# A helical minibinder against a fungal SMP domain-containing protein

The starting design is an 89-residue minibinder whose three helices lie against a largely helical site on an SMP domain-containing protein from Hypocreomycetidae.

Target sequence: MERDIPQKDELQARAMEGRPITQSEASTIAANESDMTGRGPIKGGTAATAQSIHDRQQHFLEKAGDIARKPIDEITKKDAAEVQSAEEHL

Starting design: PSEEELEKLKRRFRELAEKFARLVVLKWRRKGEVKSAEEAERIKKTLVRALMFLFESAKSFEEKERVFKRLARNYKEELKKFLEELKSS

Predicted starting complex, target first:
Amino acid sequence: MERDIPQKDELQARAMEGRPITQSEASTIAANESDMTGRGPIKGGTAATAQSIHDRQQHFLEKAGDIARKPIDEITKKDAAEVQSAEEHL
Amino acid sequence: PSEEELEKLKRRFRELAEKFARLVVLKWRRKGEVKSAEEAERIKKTLVRALMFLFESAKSFEEKERVFKRLARNYKEELKKFLEELKSS
């Protein structure tokens, strides 16, 4: 049927709202771009953007999970700075 | 799961995340790691946003429930330890 490739702005807005872009979703966008071009995904295109956002969200998710799992006595200022930095890179 | 059930769980999780973050900052203040009320508030907000992202990233209602239960268990254990420390000091 019809395949839509979202715009980069839509992906970024979704990420800023805290809504995940999954690896499966990034891969689907890349497949759709490849189908449209008849070659590989577009350099610097929507698929590359989706993969980058997914990777950055995974990094943030890992840091958030680290905090949530730690005994509070083991949570350091460095841990909080890493979470803050990861959030800023979204 | 209904939209109402998910929203109720989300509200409960946010309340838990705020309690958890407050306890983290409180223990840091006791150790002299926090220099100002502004730093304390910034850290609390950062932690709550990170925990909410963790919750929202869970793919299903059941996974969100597991995230909630795990943080609740961690918080309860850490609160108990904190209260014992106050009684010992």
């Amino acid at each position: 049927m019809e395949r839509d490739i979202p715009q980069k702005d839509e992906l970024q807005a979704r990420a800023m709202e805290g809504r995940p872009i999954t690896q499966s979703e990034a891969s689907t966008i890349a497949a759709n771009e490849s189908d449209m071009t008849g070659r590989g995904p577009i350099k610097g295109g929507t698929a590359a953007t989706a993969q980058s956002i997914h990777d950055r969200q995974q990094h943030f998710l890992e840091k958030a999970g680290d905090i949530a799992r730690k005994p509070i006595d083991e949570i350091t200022k460095k841990d909080a700075a890493e979470v803050q930095s990861a959030e800023e890179h979204l | 799961p209904s939209e109402e059930e998910l929203e109720k769980l989300k509200r409960r999780f946010r309340e838990l995340a705020e309690k958890f973050a407050r306890l983290v900052v409180l223990k840091w203040r006791r150790k002299g790691e926090v220099k100002s009320a502004e730093e304390a508030e910034r850290i609390k907000k950062t932690l709550v946003r990170a925990l909410m992202f963790l919750f929202e990233s869970a793919k299903s209602f059941e996974e969100k429930e597991r995230v909630f239960k795990r943080l609740a268990r961690n918080y309860k254990e850490e609160l108990k330890k904190f209260l014992e420390e106050l009684k010992s000091s």

Binder helix 2 runs along a surface that includes target F60, L61, A64 and A68. Helices 1 and 3 close around target I72 and D73, with helix 1 reaching on toward target I75 and K77.

All structures and effects on binding described here come from calculation, not from experiment. Each candidate is compared with the baseline, the best design up to that point, and its substitutions are kept only if it improves on that design. Residues belong to the binder unless assigned to the target.

## The central helix and its flanks

The first candidate is F53L/F61L. F53, on helix 2, lies against target G18, Q57, F60 and L61, while binder F61, on helix 3, has no lasting contact with the target. The pair is predicted to be very harmful, and the binder can no longer be placed reliably. Leucine may cover this broad patch less well than an aromatic ring, although the change at 61 could also disturb the binder's fold.

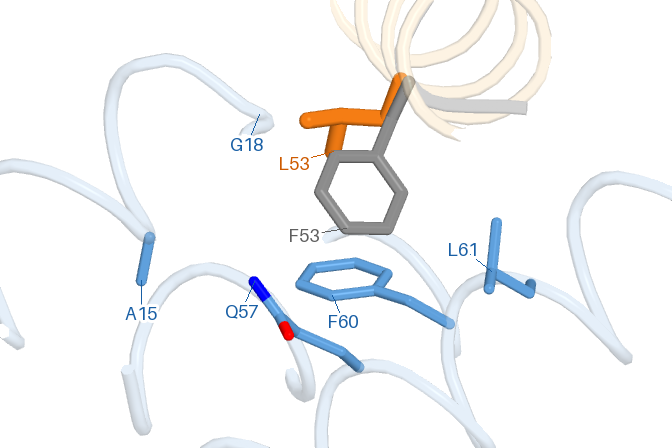
F53L near target G18, Q57, F60 and L61, with the old side chain in gray, the new one in orange and target residues in blue. These views use one predicted model apiece and draw its polar contacts as dashes; the description keeps to bonds found in a majority of the models.

L51A/E78R alters L51, which touches target A68, and E78 on helix 3, which rests against target P71 and I72, hydrogen-bonds to the I72 backbone and sits near the like-charged D73. The prediction is a large loss, with no dependable binding geometry. Arginine might seem a natural partner for target D73, but any benefit could be outweighed by the loss of the hydrogen bond or of the leucine's bulk.

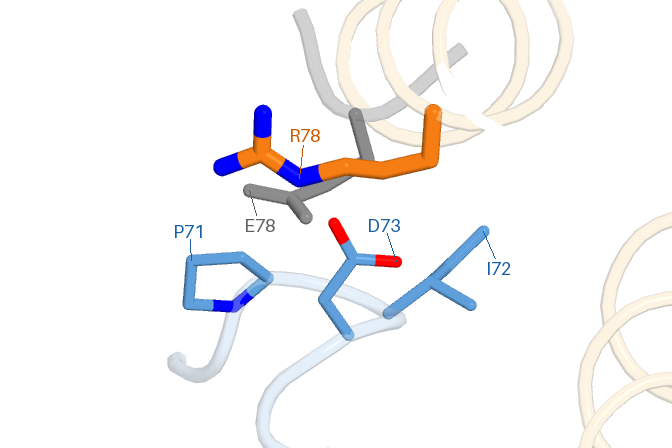
E78R beside target P71, I72 and D73.

E33I/E78K changes the same glutamate along with E33, a loop residue whose backbone hydrogen-bonds to target K77. This candidate is predicted to be harmful. I33 leans on target K77 and K78 forms a salt bridge with target D73, but both earlier hydrogen bonds disappear. T46 gains contact with target V83, while L54 loses target G65. The new charge pair apparently does not repay what is given up.

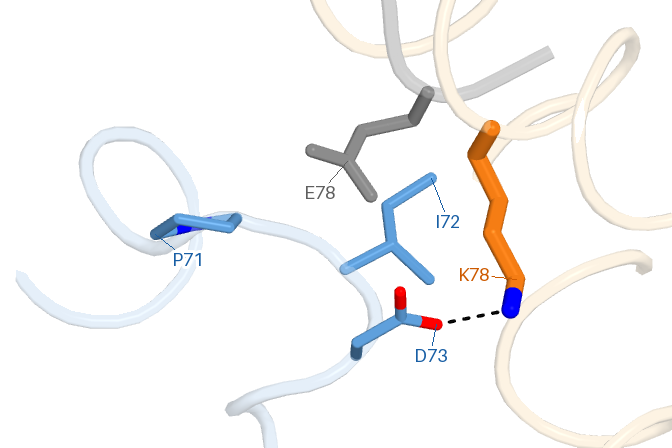
E78K with target P71, I72 and D73.

In A50L/F53R, the ring at 53 is replaced together with A50, which fits against target F60 and A64. The predicted effect is severely harmful, leaving the binder's position uncertain. Leucine may crowd a close approach between helices, and arginine brings charge to a mostly nonpolar patch. Either could be responsible.

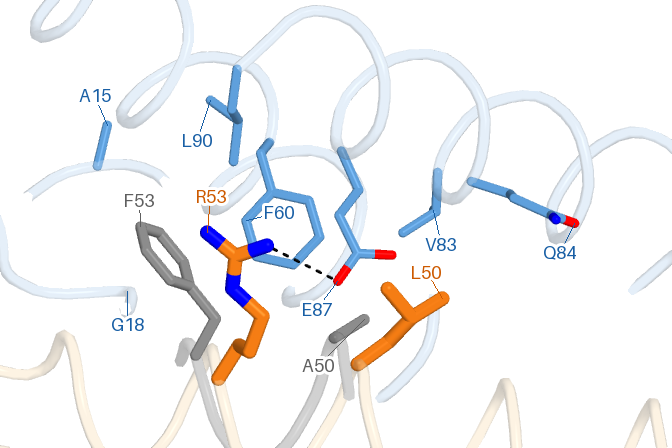
A50L and F53R among target residues including G18, F60, V83 and E87.

## The polar rim and nonpolar core

K27Q/E78L acts on two neighbors of target I72. K27, on helix 1, touches it and forms a salt bridge with target D73, while E78 hydrogen-bonds to its backbone. Together the substitutions are predicted to do great harm, and no trustworthy complex emerges. Removing both polar interactions at once may leave this edge poorly anchored.

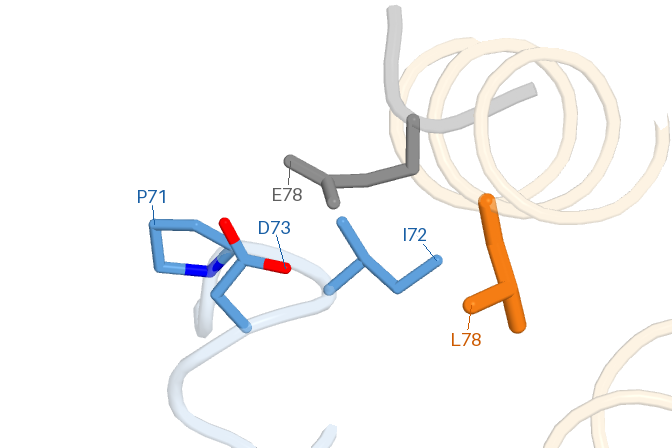
E78L next to target P71, I72 and D73.

K35R/F53I combines a change at a loop lysine that makes no regular target contact with replacement of the ring lying over target F60 and L61. Predicted binding suffers badly, and the placement is unresolved. Since K35R is conservative, suspicion falls on isoleucine, which is shorter than phenylalanine and branches close to the backbone.

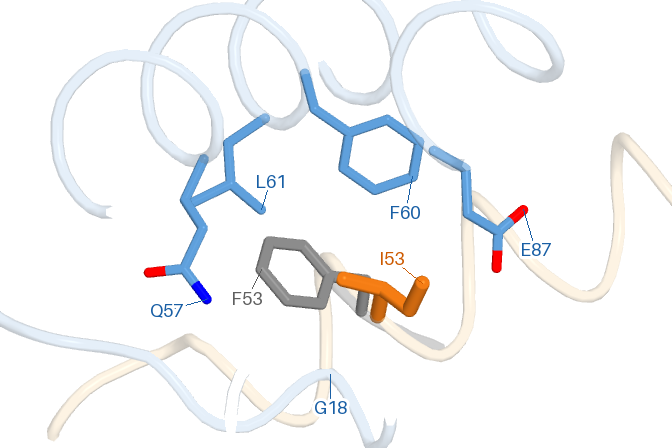
F53I with target G18, Q57, F60, L61 and E87.

L51F/R70D enlarges the leucine against target A68 and reverses the charge of R70, a helix 3 residue with no persistent target contact. This too is predicted to be very harmful, with no settled arrangement of the chains. The ring may be too bulky for the space, or aspartate may destabilize helix 3.

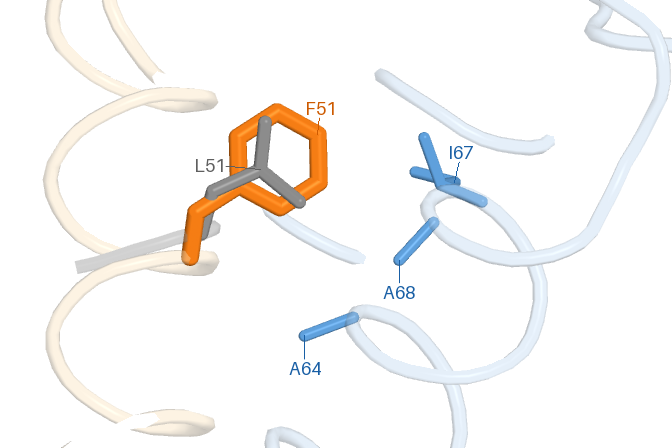
L51F near target A64, I67 and A68.

A50G/R70F removes the methyl group facing target F60 and A64 and again replaces R70. A large predicted loss follows, and the binding mode becomes unclear. Glycine gives up a snug contact and tends to weaken helices, though R70F may contribute as well.

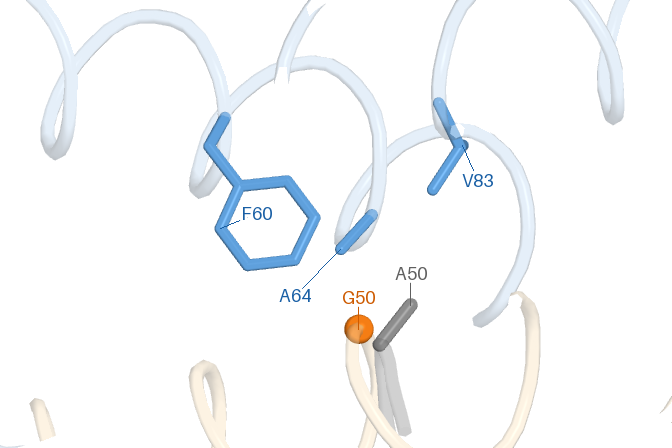
A50G opposite target F60, A64 and V83.

## Around target I72 and along helix 2

K27R/E84A exchanges the lysine that meets target I72 and D73, along with E84, a helix 3 residue that does not engage the target. The combination is predicted to be helpful, and both substitutions enter the baseline. R27 lies against target I72 and D73, though without the salt bridge, and A84 still makes no regular contact. Arginine may cover this edge better, or alanine may steady helix 3. The contacts do not settle the matter.

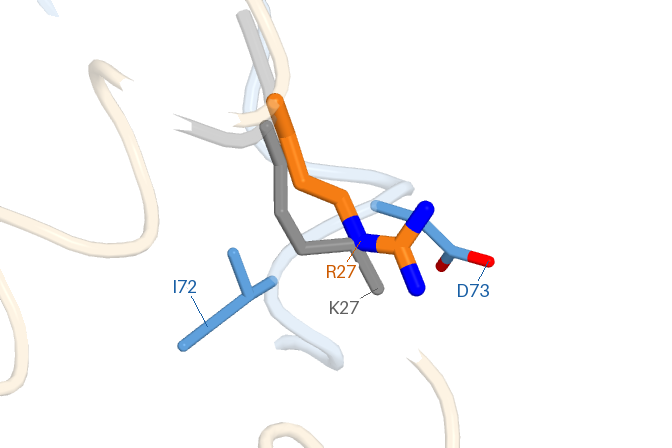
K27R beside target I72 and D73.

F53E/S57E replaces the central ring and S57, one helical turn away, both of which touch target L61. It is predicted to be strongly harmful, and no credible docking remains. Two carboxylates are probably costly to bury against a leucine.

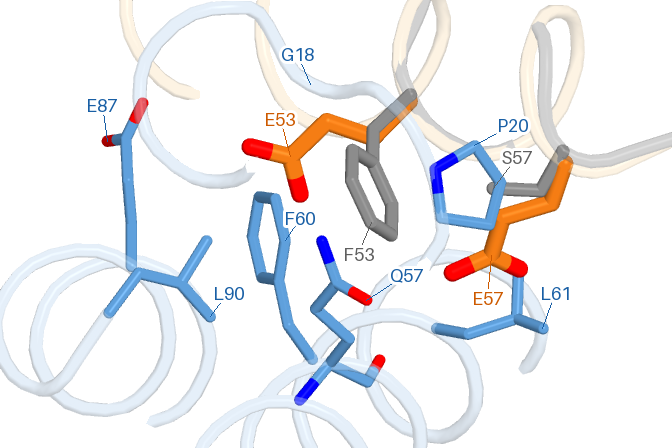
F53E and S57E laid onto the earlier design's pose, near target residues including Q57, F60 and L61.

F53L/L71F trades a ring for a leucine over target F60 and L61, and does the reverse on helix 3, where L71 touches target A68. The result is predicted to be very harmful, with the binder's orientation left in doubt. Overall composition is unchanged, which suggests that the location of bulk matters.

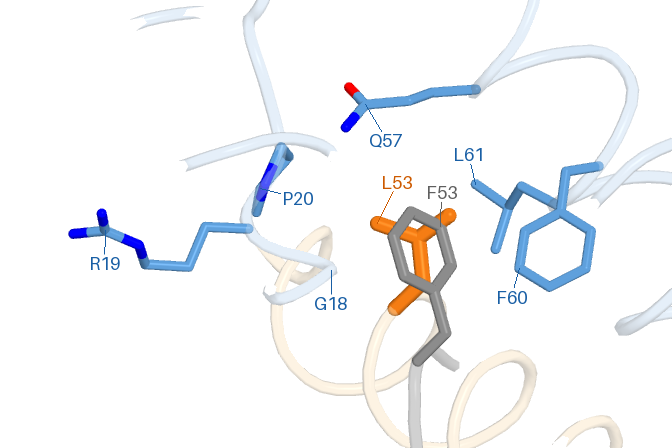
F53L with target G18, R19, P20, Q57, F60 and L61.

T46N/L71T changes T46, which rests on target Q84, and the same leucine beside target A68. Here again the predicted harm is large and no reliable complex forms. Threonine offers less nonpolar surface than leucine, and asparagine is a poor helix former, but their effects cannot be separated.

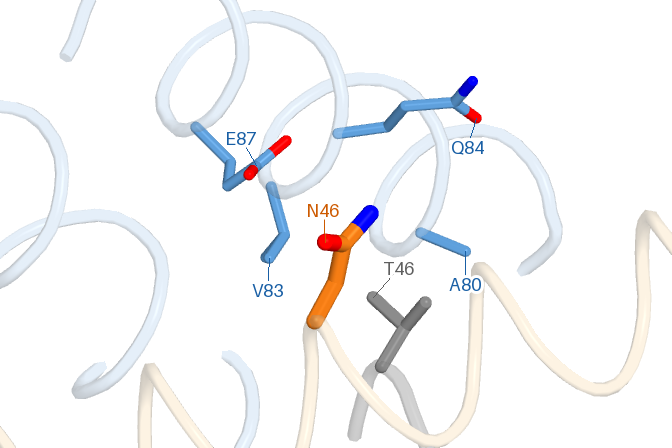
T46N near target A80, V83, Q84 and E87.

F20V/E78G shortens F20, on helix 1 against target I72 and I75, and removes the glutamate side chain beside target P71 and I72. The pair is predicted to be harmless, but with no gain the baseline stands. V20 keeps only target I72, which G78 just grazes. V24 loses target I72 and L71 loses target A68, while L47 gains target I67. The like-charge approaches of E78 and E85 to target D73 vanish, which may offset the lost contacts. E78 is evidently not indispensable, so its loss alone need not explain the earlier setbacks.

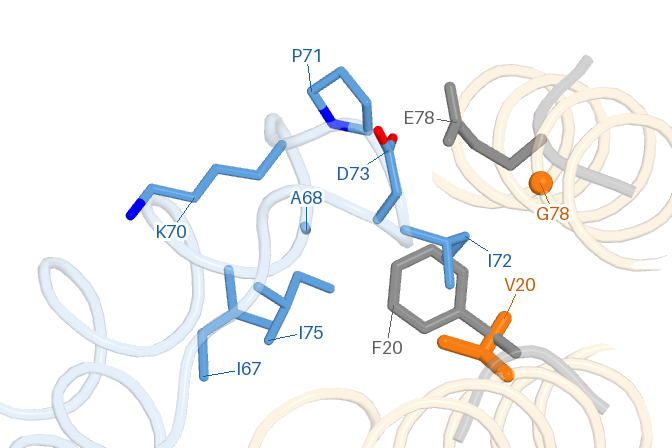
F20V and G78 from E78G, among target residues including P71, I72, D73 and I75.

## The faces of helices 1 and 2

R27L/L54S replaces the arginine against target I72 and D73 and the helix 2 leucine against target L61 and G65. The candidate is predicted to be very harmful and has no well-defined position on the target. Serine probably leaves a nonpolar patch uncovered, while leucine offers target D73 no complementary charge.

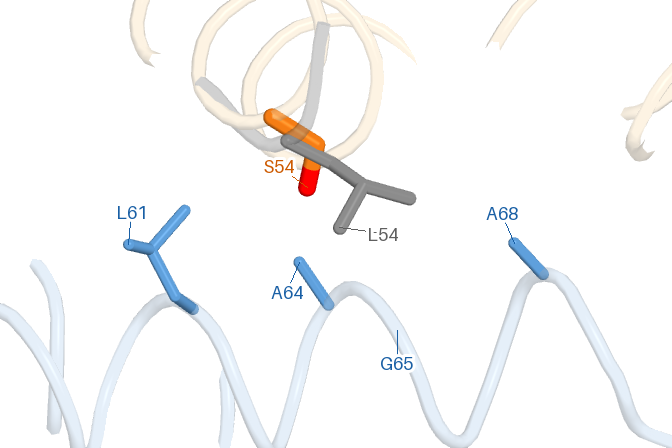
L54S facing target L61, A64, G65 and A68.

W28F/T46S trims two side chains. W28, on helix 1, hydrogen-bonds to the backbone of target I75 and touches target I75, T76, K77 and A80, while T46 meets target Q84. The pair is predicted to be helpful and is carried into the baseline. F28 retains the tryptophan's neighbors without its hydrogen bond, and S46 hydrogen-bonds to target E87. E33 and I43 now press against target K77, and L47 against target I67. Smaller side chains may let the surfaces settle closer, though neither substitution is tested alone.

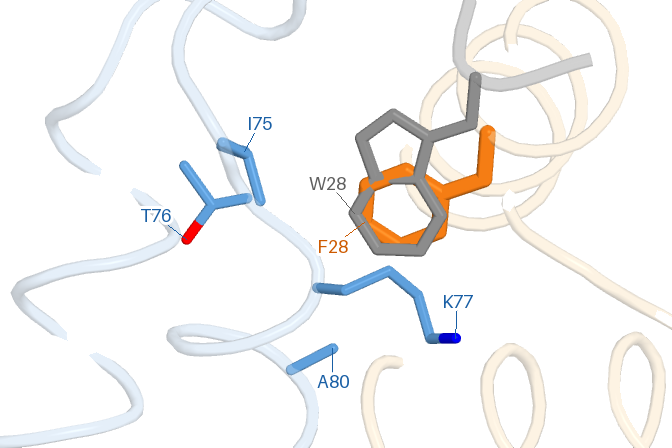
W28F with target I75, T76, K77 and A80.

R27A/L47G cuts back the arginine at target I72 and D73 and the helix 2 leucine that touches target I67 and V83. The prediction is heavy harm, with no convincing placement. Both substitutions remove contact surface, and glycine may also loosen the helix.

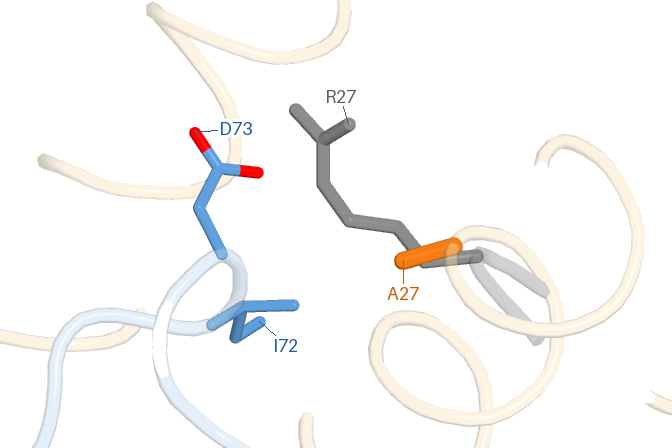
R27A beside target I72 and D73.

F28L/F53L replaces two rings. F28 spans target I75, T76, K77 and A80, and F53 covers target G18, P20, Q57, F60 and L61. This is predicted to be very harmful, although the complex can still be modelled. L28 retains only target T76, and L53 loses target G18. I43 and L51 also lose their contacts with target K77 and A68. New hydrogen bonds from K31 and E33 to the target backbone, and a contact between F20 and target I67, apparently cannot make up for the reach of the rings.

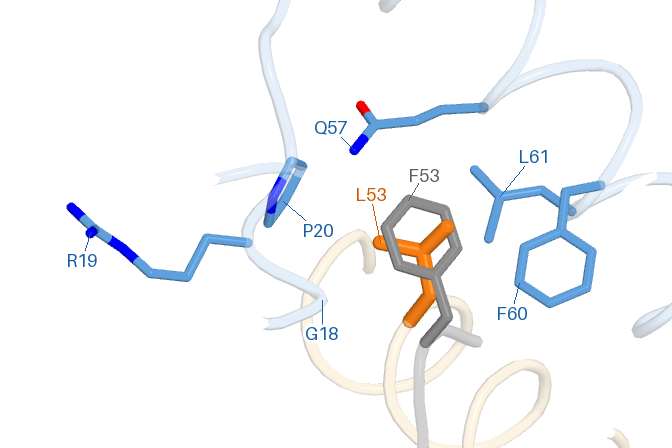
F53L among target G18, R19, P20, Q57, F60 and L61.

## The assembled interface

The best design carries K27R/W28F/T46S/E84A. It is predicted to bind far better than the starting design, and its interface is modelled with confidence.

Final design: PSEEELEKLKRRFRELAEKFARLVVLRFRRKGEVKSAEEAERIKKSLVRALMFLFESAKSFEEKERVFKRLARNYKEELKKFLAELKSS

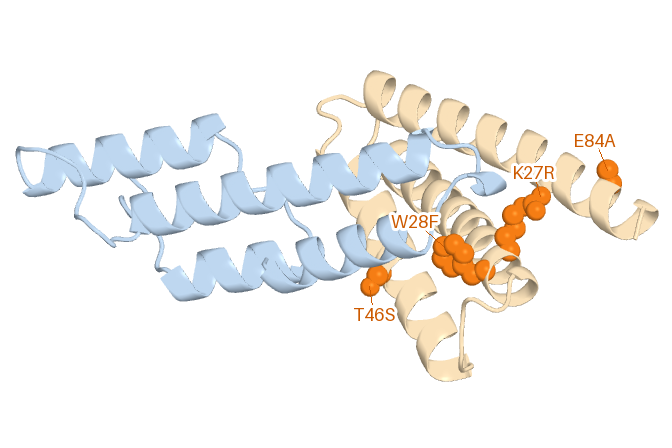
The whole final complex, with the target in pale blue, the binder in pale orange and side chains that differ from the start as orange spheres.

The predictions favor a nonpolar stripe on helix 2: phenylalanine at 53 over target F60 and L61, a small alanine at 50, and leucines at 47, 51 and 54, supported by L71 on helix 3. Every candidate that replaces F53 fares much worse, although each also carries a second substitution.

Around this core, the favored design has a long basic side chain at 27 beside target I72 and D73, phenylalanine at 28 across target I75 to A80, and a small hydroxyl group at 46 near target E87. Salt bridges from E39, R49 and K81 to target K77, E87 and D73, respectively, line the rim. Positions 20 and 78 tolerate smaller residues, at least together.

The predictions argue against charge, glycine or marked changes in size within the nonpolar stripe, and against exchanging its ring or the one at 28 for leucine. They also give no support to adding positive charge at 78 simply because target D73 is nearby.